Client: What chemical problem does this site on the DUF3343 domain-containing protein from a Planctomycetota bacterium pose?

Consultant: A binder has to cover greasy side chains, pair with exposed strand backbone and accommodate a helix bearing both charges. All structures and binding effects here are computed, with no experimental test.

Client: The target is: MVRGVVLFHTIHDLFRLEAELKRLGIATKAIPTPRELSSDCGSALAFDPAHLNAVRKAVEALKLETEGIAQIDH

The starting nanobody, numbered sequentially along its chain, is: QVQLQESGGGLVQPGGSLRLSCAASGDIFSRLDVGWYRQAPGHQRELVAVKFVNGNTLYTESVKGRFTISRDNARKMVYLQMNSLKPEDTAVYYCNAYIQPADRRPGEEYDYWGQGTQVTVSS

Folding the sequences together gives this model.
């Protein structure tokens, strides 16, 4: 299953984005940062790629500085 | 401030290949996430692929392994190579560009869209 993941500098930013996406009705899952990826935070937030634009808008609304978005095959 | 123009759509048999092109205008091309979306009649527009500024890609499940997004910064072009086409891939395909929040001016729209190109996969 192809998933998008958001990478974060801090776990606080992950929790903020997770809460906002939940408020918008968008399912996410906090996972350990996959070994093939690198981030300052040991966790990443997984999402269905179909929601990419909603995720981008939430990051913007919260003024988060993420480490970007990547793909995982799980 | 960005205009996108798609080309390369057409009619193709199942199992065939097609390459879509998107020409971008403006001098900010290197700062754009670029991508392709598609819309079939009666369906909402859906993500196909995106190539982020940092070089990462994201594909929807239904096209992964068959489609490849690429970009040519010198020519300001975005491409979608579509292989092993199926009737389910029939849709209007839209080129898209997105400006990262760090690069935008306050109040500026960041989603830019082309007019679309029709891809029809039929025997």
């Amino acid at each position: 299953m192809v998933r998008g993941v958001v990478l974060f500098h801090t776990i606080h930013d992950l929790f903020r984005l997770e809460a906002e996406l939940k408020r918008l009705g968008i399912a996410t899952k906090a996972i350990p940062t996959p070994r093939e990826l690198s981030s300052d935070c040991g966790s990443a937030l997984a999402f269905d790629p179909a929601h990419l634009n909603a995720v981008r808008k939430a990051v913007e609304a919260l003024k988060l500085e993420t480490e970007g978005i990547a793909q995982i095959d799980h | 401030q960005v205009q996108l123009q798609e080309s390369g759509g057409g009619l193709v048999q199942p199992g065939g290949s097609l390459r879509l092109s998107c020409a971008a205008s403006g001098d900010i091309f290197s700062r754009l996430d670029v991508g392709w979306y598609r819309q079939a009649p009666g369906h909402q527009r859906e993500l196909v692929a995106v190539k982020f500024v940092n070089g990462n890609t994201l594909y929807t499940e239904s096209v992964k392994g068959r489609f490849t997004i690429s970009r040519d910064n010198a020519r300001k072009m975005v491409y979608l190579q579509m292989n092993s086409l199926k009737p389910e891939d029939t849709a209007v395909y839209y080129c898209n560009a997105y400006i990262q929040p760090a690069d935008r001016r306050p109040g500026e729209e960041y989603d830019y869209w082309g007019q679309g190109t029709q891809v029809t996969v039929s025997s």

What's the verdict on N56M with N96E? Binder N56, in CDR2, hydrogen-bonds to the backbone of target I69, and N96, in CDR3, grazes target R56.

Consultant: Unfavorable: predicted binding is far weaker, and no reliable pose emerges. Methionine cannot reproduce the amide's hydrogen bond, which may matter, though either mutation could be responsible.

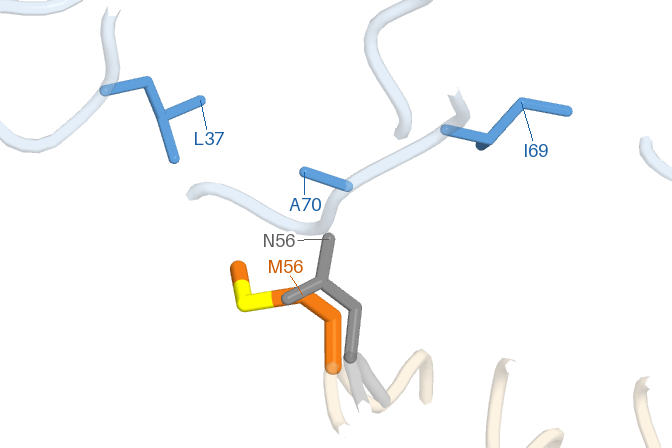
N56M near target I69 and A70, with the old side chain gray, the new one orange and target residues blue. Only one of the repeated predictions is pictured each time, with dashes for its possible hydrogen bonds; a bond that most other predictions lack is treated as absent in the text.

Client: Back on the starting design, do D33M, T57S and Y110L loosen the hold? D33 in CDR1 forms a salt bridge with target R56, T57 skims target Q71, and Y110 rests against target E60.

Consultant: Yes, the predicted hold is greatly reduced, with no dependable placement. Removing the negative partner of target R56 is a plausible cause.

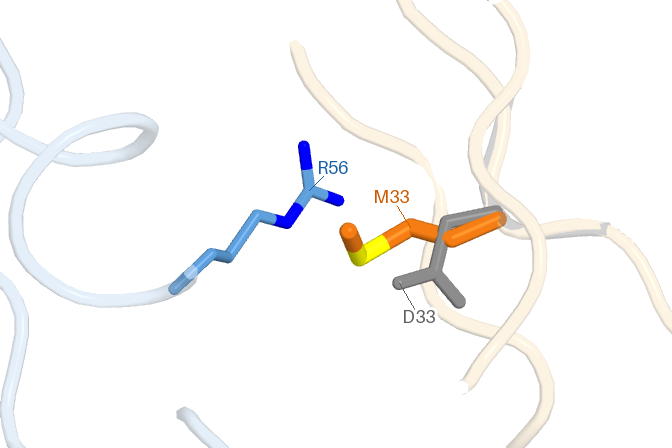
D33M beside target R56, overlaid on the earlier pose.

Client: F52 leans on target I69, Y98 lies against target R56, and R104 pairs with target E60. Do F52V, Y98E and R104Y improve binding, or are they a liability?

Consultant: A large predicted liability, leaving the pose uncertain. Two contacting rings and a salt bridge go at once, so the blame cannot be divided.

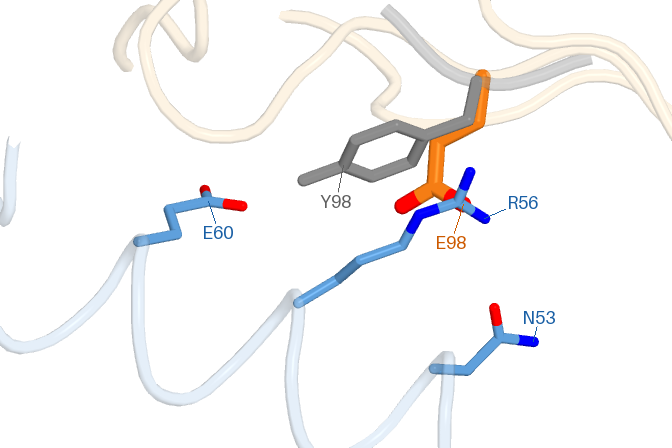
Y98E near target N53, R56 and E60, overlaid on the earlier pose.

Client: Are D33N, L58I and R104I tolerated? D33 and R104 make those salt bridges, while L58 nestles against target P49, L52 and Q71.

Consultant: No, predicted affinity falls sharply and the binder finds no convincing position. Asparagine keeps aspartate's shape without its charge, and isoleucine branches closer to the backbone than leucine. Either might disturb the fit.

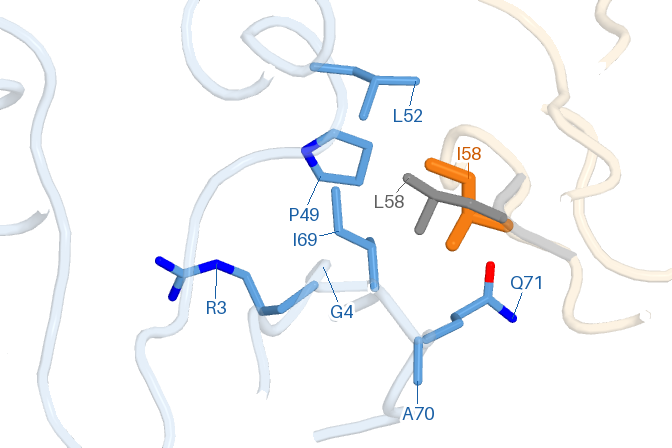
L58I near target P49, L52 and Q71, overlaid on the earlier pose.

Client: Rank Y98I with Y110R against the running best. These CDR3 tyrosines touch target R56 and E60, respectively.

Consultant: The starting design is predicted to bind far more strongly, and the variant's placement is unreliable. Isoleucine lacks a flat face for target R56, and the added arginine may be repelled by target K57.

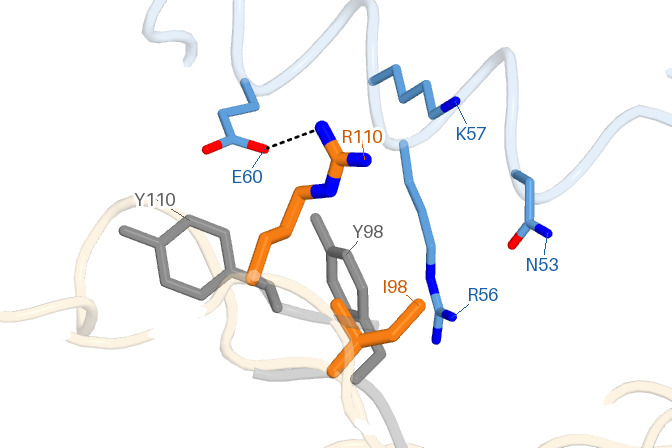
Y98I and Y110R near target R56, K57 and E60.

Client: What's the verdict on T57V with Y59S, in CDR2? T57 only brushes target Q71, and Y59 hydrogen-bonds to it through its backbone.

Consultant: Favorable: predicted binding is stronger, and this becomes the running best. S59 keeps the backbone bond and adds a side-chain bond to Q71, while V57 remains peripheral. Binder L58 gains contact with target F47, though binder E61 stops packing against target V2. A smaller residue at 59 may let this stretch settle better.

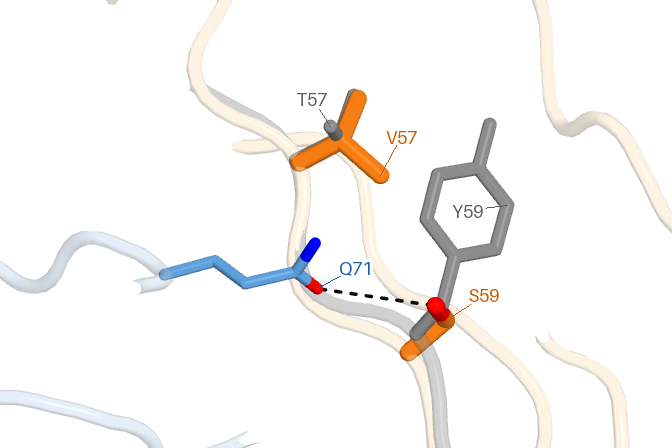
T57V and Y59S beside target Q71.

Client: On that design, do D33R, N96S and Y110E reduce the hold? D33 pairs with target R56, while N96 and Y110 lightly touch target R56 and E60, respectively.

Consultant: Yes, the modeled hold is much weaker, with no trustworthy pose. Arginine would face target R56 and glutamate would lie near target E60, so like-charge repulsion is a reasonable suspect.

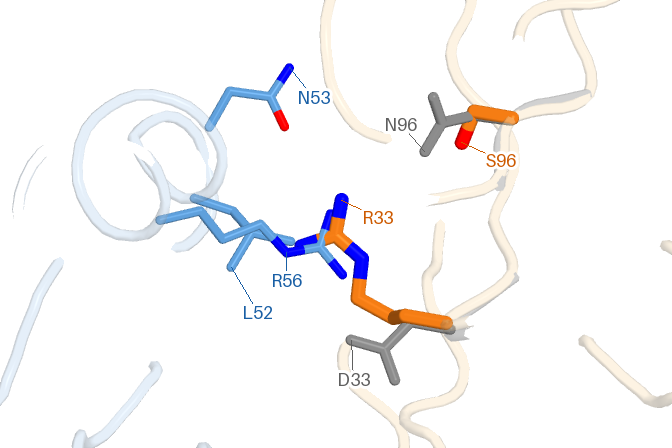
D33R and N96S near target L52, N53 and R56, overlaid on the earlier pose.

Client: Do N56L, P101W and R104K help or hurt? N56 bonds to the target's I69 backbone, P101 sits against target E60, and R104 bridges to that glutamate.

Consultant: They hurt predicted binding badly. L56 trades the hydrogen bond for contact with target A70, W101 spreads over target E60, K63, L64 and E65, and K104 has no lasting partner. Binder D111 gains a salt bridge to target K57, and binder K64 packs against target D73. The added contacts apparently fail to make up for what is lost.

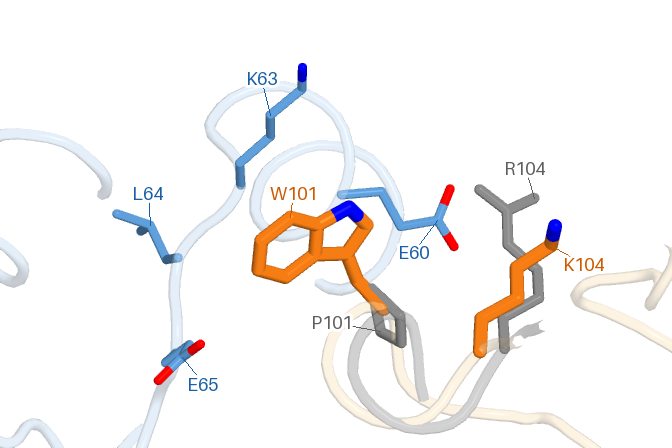
P101W and R104K near target E60, K63, L64 and E65.

Client: Are V57I and S59Y tolerated? V57 grazes target Q71, and S59 bonds to it through both backbone and side chain.

Consultant: No, predicted affinity is lower. I57 stays marginal, Y59 retains only the backbone bond, and binder L58 loses target F47. This undoes the earlier gains in contact, suggesting that bulk at 59 is unhelpful.

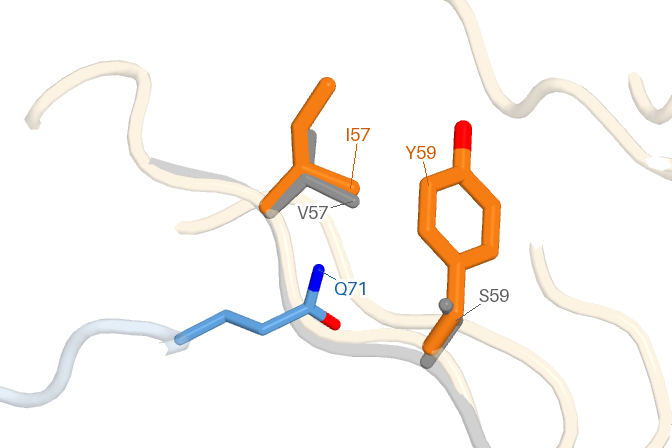
V57I and S59Y beside target Q71.

Client: Rank V57T with R104H against the running best. V57 skims target Q71, and R104 has its salt bridge to target E60.

Consultant: The variant appears stronger in the predictions and becomes the running best. T57 still only skims Q71, and H104 makes no persistent contact. However, binder Y98 now lies against target E60 and hydrogen-bonds to it, and D111 pairs with target K57. The arginine's bridge is dispensable here, perhaps because CDR3 can engage the helix another way.

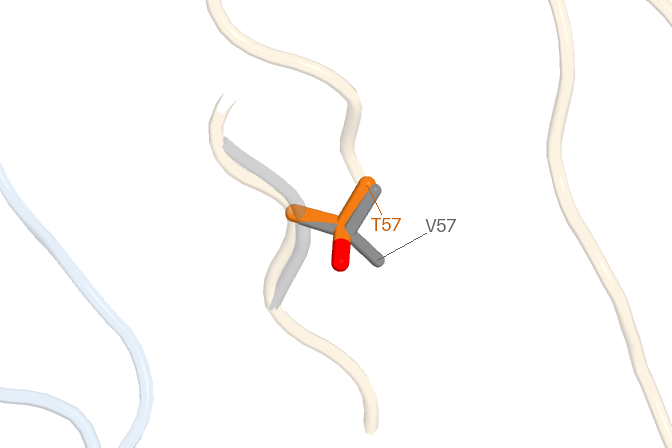
V57T, with no target residue close enough to draw.

Client: From there, what's the verdict on Y98L with P101A? Y98 covers target R56 and E60 and bonds to the latter, which P101 also touches.

Consultant: Unfavorable: predicted binding is far weaker, and the pose is unresolved. Leucine offers neither ring nor hydroxyl, and losing proline may loosen the loop.

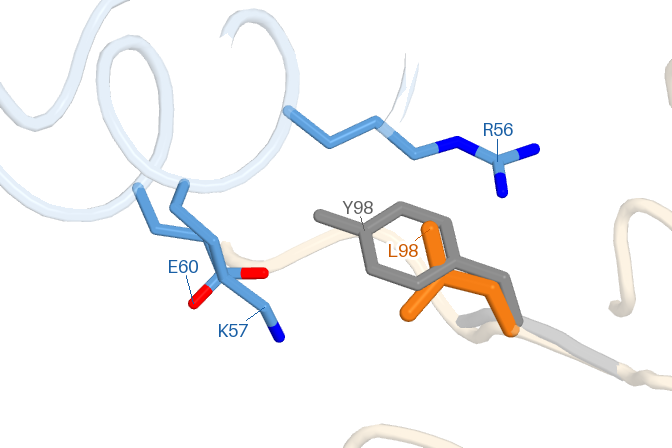
Y98L near target R56, K57 and E60, overlaid on the earlier pose.

Client: Do F52Q and L58W weaken the hold? F52 contacts target I69, and L58 fits among target G4, F47, P49, L52 and Q71.

Consultant: Yes, the predicted hold drops steeply, with no credible placement. Tryptophan may be too large for leucine's niche, and glutamine is a polar substitute in a greasy contact.

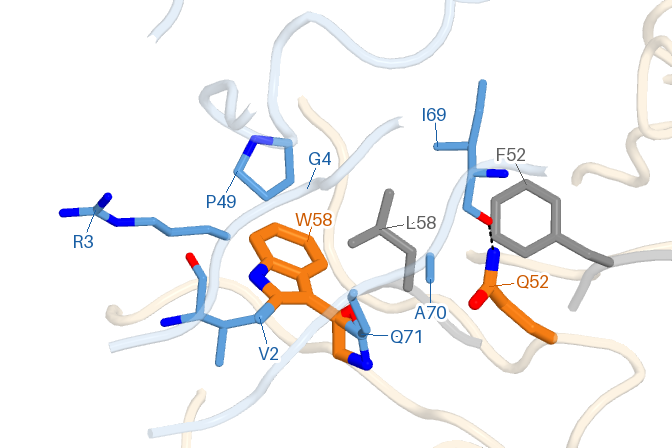
F52Q and L58W near target G4, P49, I69 and Q71.

Client: Are T57E, S59Y and Y98E an improvement or a liability? T57 brushes target Q71, S59 now bonds to it by backbone alone, and Y98 spans target R56 and E60.

Consultant: A severe predicted liability, and the binder adopts a different pose. E98 forms salt bridges with target R56 and K57 and a hydrogen bond with target N53. But the backbone of E57 now bonds to target R23, and Y59 just reaches target A61. Attractive charge pairs seem unable to compensate for leaving the original arrangement at Q71.

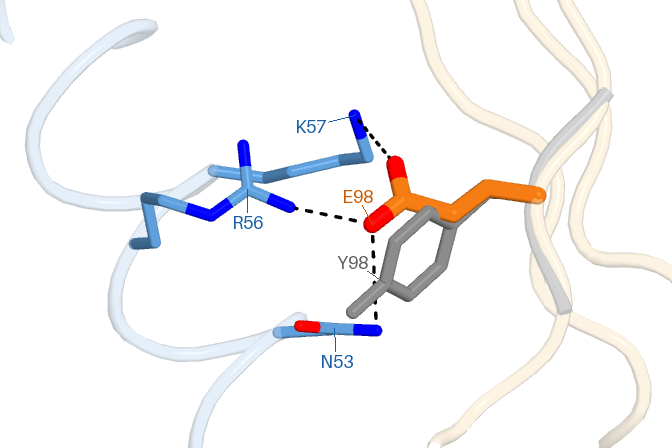
Y98E near target N53, R56 and K57, with the old binder overlaid on the new pose.

Client: Are N96V and Y110W tolerated? N96 grazes target R56, and Y110 rests on target E60.

Consultant: No, much predicted affinity is lost, and no pose is reliable. These modest contacts don't explain so large an effect.

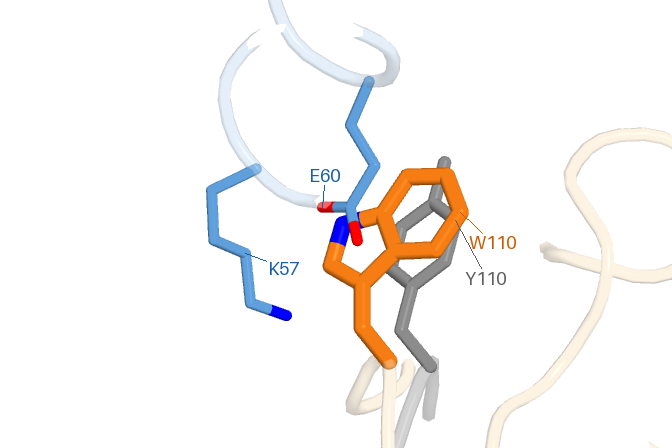
Y110W near target K57 and E60, overlaid on the earlier pose.

Client: Rank Y98Q, Y110K and D111V against the running best. Y98 contacts target R56 and E60, Y110 touches E60 too, and D111 pairs with target K57.

Consultant: The running best is predicted to bind far more strongly, while the variant has no clear placement. Besides losing the ring at 98, it removes the partner of target K57 and puts a positive charge nearby, which probably compounds the damage.

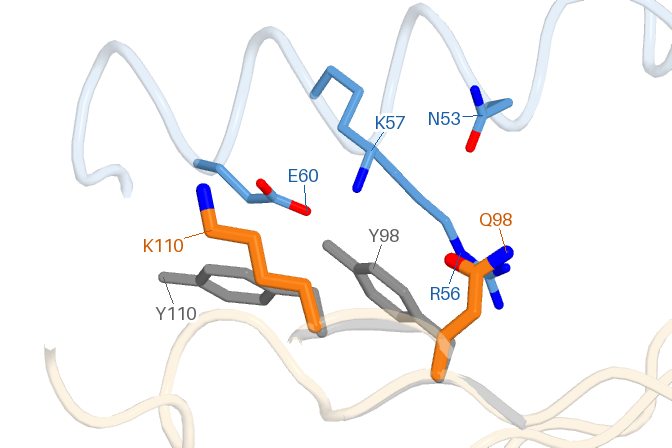
Y98Q and Y110K near target R56, K57 and E60, overlaid on the earlier pose.

Client: What's the verdict on F52H with Y110V? F52 lies against target I69, and Y110 against target E60.

Consultant: Unfavorable: predicted binding is much weaker, with the pose in doubt. Histidine keeps a ring but is smaller and more polar, so it may cover I69 poorly. Valine could also contribute.

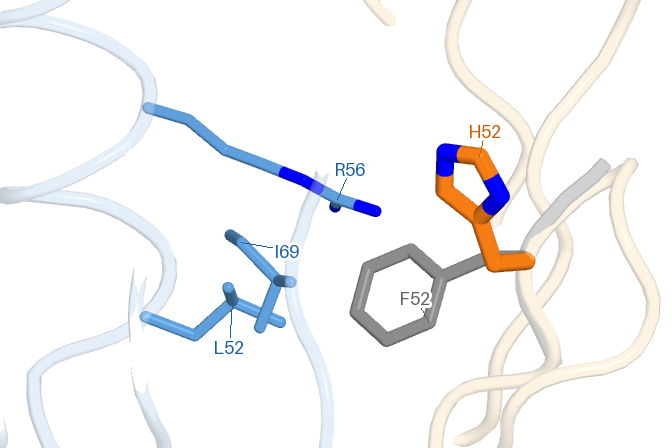
F52H near target L52, R56 and I69, overlaid on the earlier pose.

Client: Do S59G, D103Y and Y110S reduce the hold? S59 has its backbone bond to target Q71, D103 has no regular target contact, and Y110 leans on target E60.

Consultant: No, the predicted hold becomes firmer, and all three are kept. G59 preserves the backbone bond, Y103 makes no lasting contact, and S110 hydrogen-bonds to target K57. A small polar residue may suit that spot, though the gain belongs to the three together.

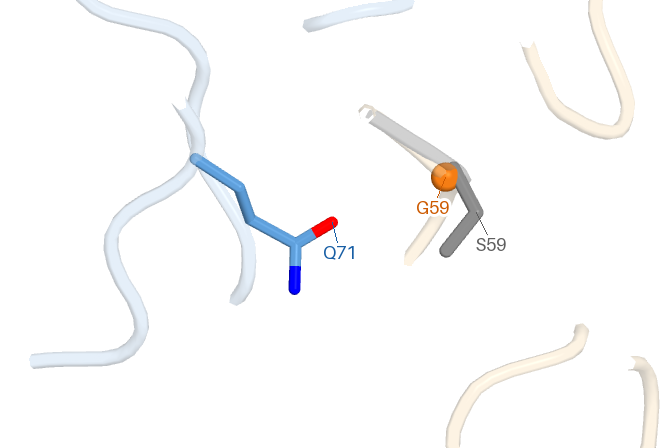
S59G beside target Q71.

Client: Which design is best overall?

Consultant: That last one, which carries Y59G, D103Y, R104H and Y110S relative to the start. It is predicted to bind far better, with a confidently modeled interface.

Its sequence is: QVQLQESGGGLVQPGGSLRLSCAASGDIFSRLDVGWYRQAPGHQRELVAVKFVNGNTLGTESVKGRFTISRDNARKMVYLQMNSLKPEDTAVYYCNAYIQPAYHRPGEESDYWGQGTQVTVSS

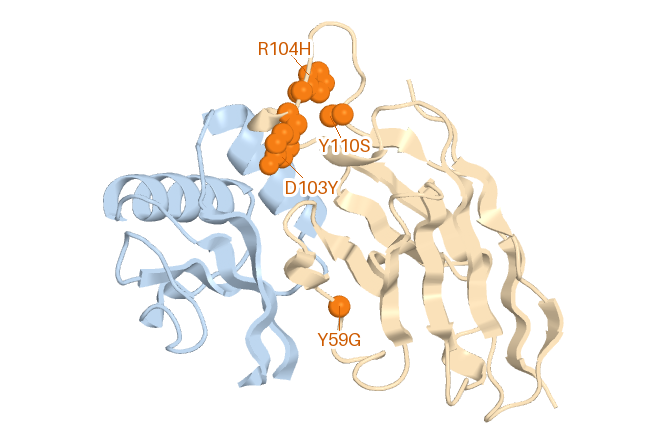
The final complex, with the target pale blue, the binder pale orange and side chains that differ from the start as orange spheres.

Client: So what does this target want from a binder?

Consultant: The predictions favor a nonpolar center, with binder L47, V50 and L58 over target L52, L58 also reaching target F47 and P49, and F52 on target I69. Along the strands, they favor binder N56's amide bonding to the I69 backbone and a small residue at 59 whose backbone meets target Q71. Binder framework residues Y37, E61 and K64, never varied, engage target N53, V2 and D73, respectively.

At the helix, the predictions favor acidic binder residues at 33 and 111 for target R56 and K57, tyrosine at 98 across target R56 and E60, and serine at 110 for target K57. They argue against removing those charges, replacing F52 or Y98, reshaping L58, or chasing extra contacts at the expense of the pose. Every step combines mutations, so each single-position preference remains an inference.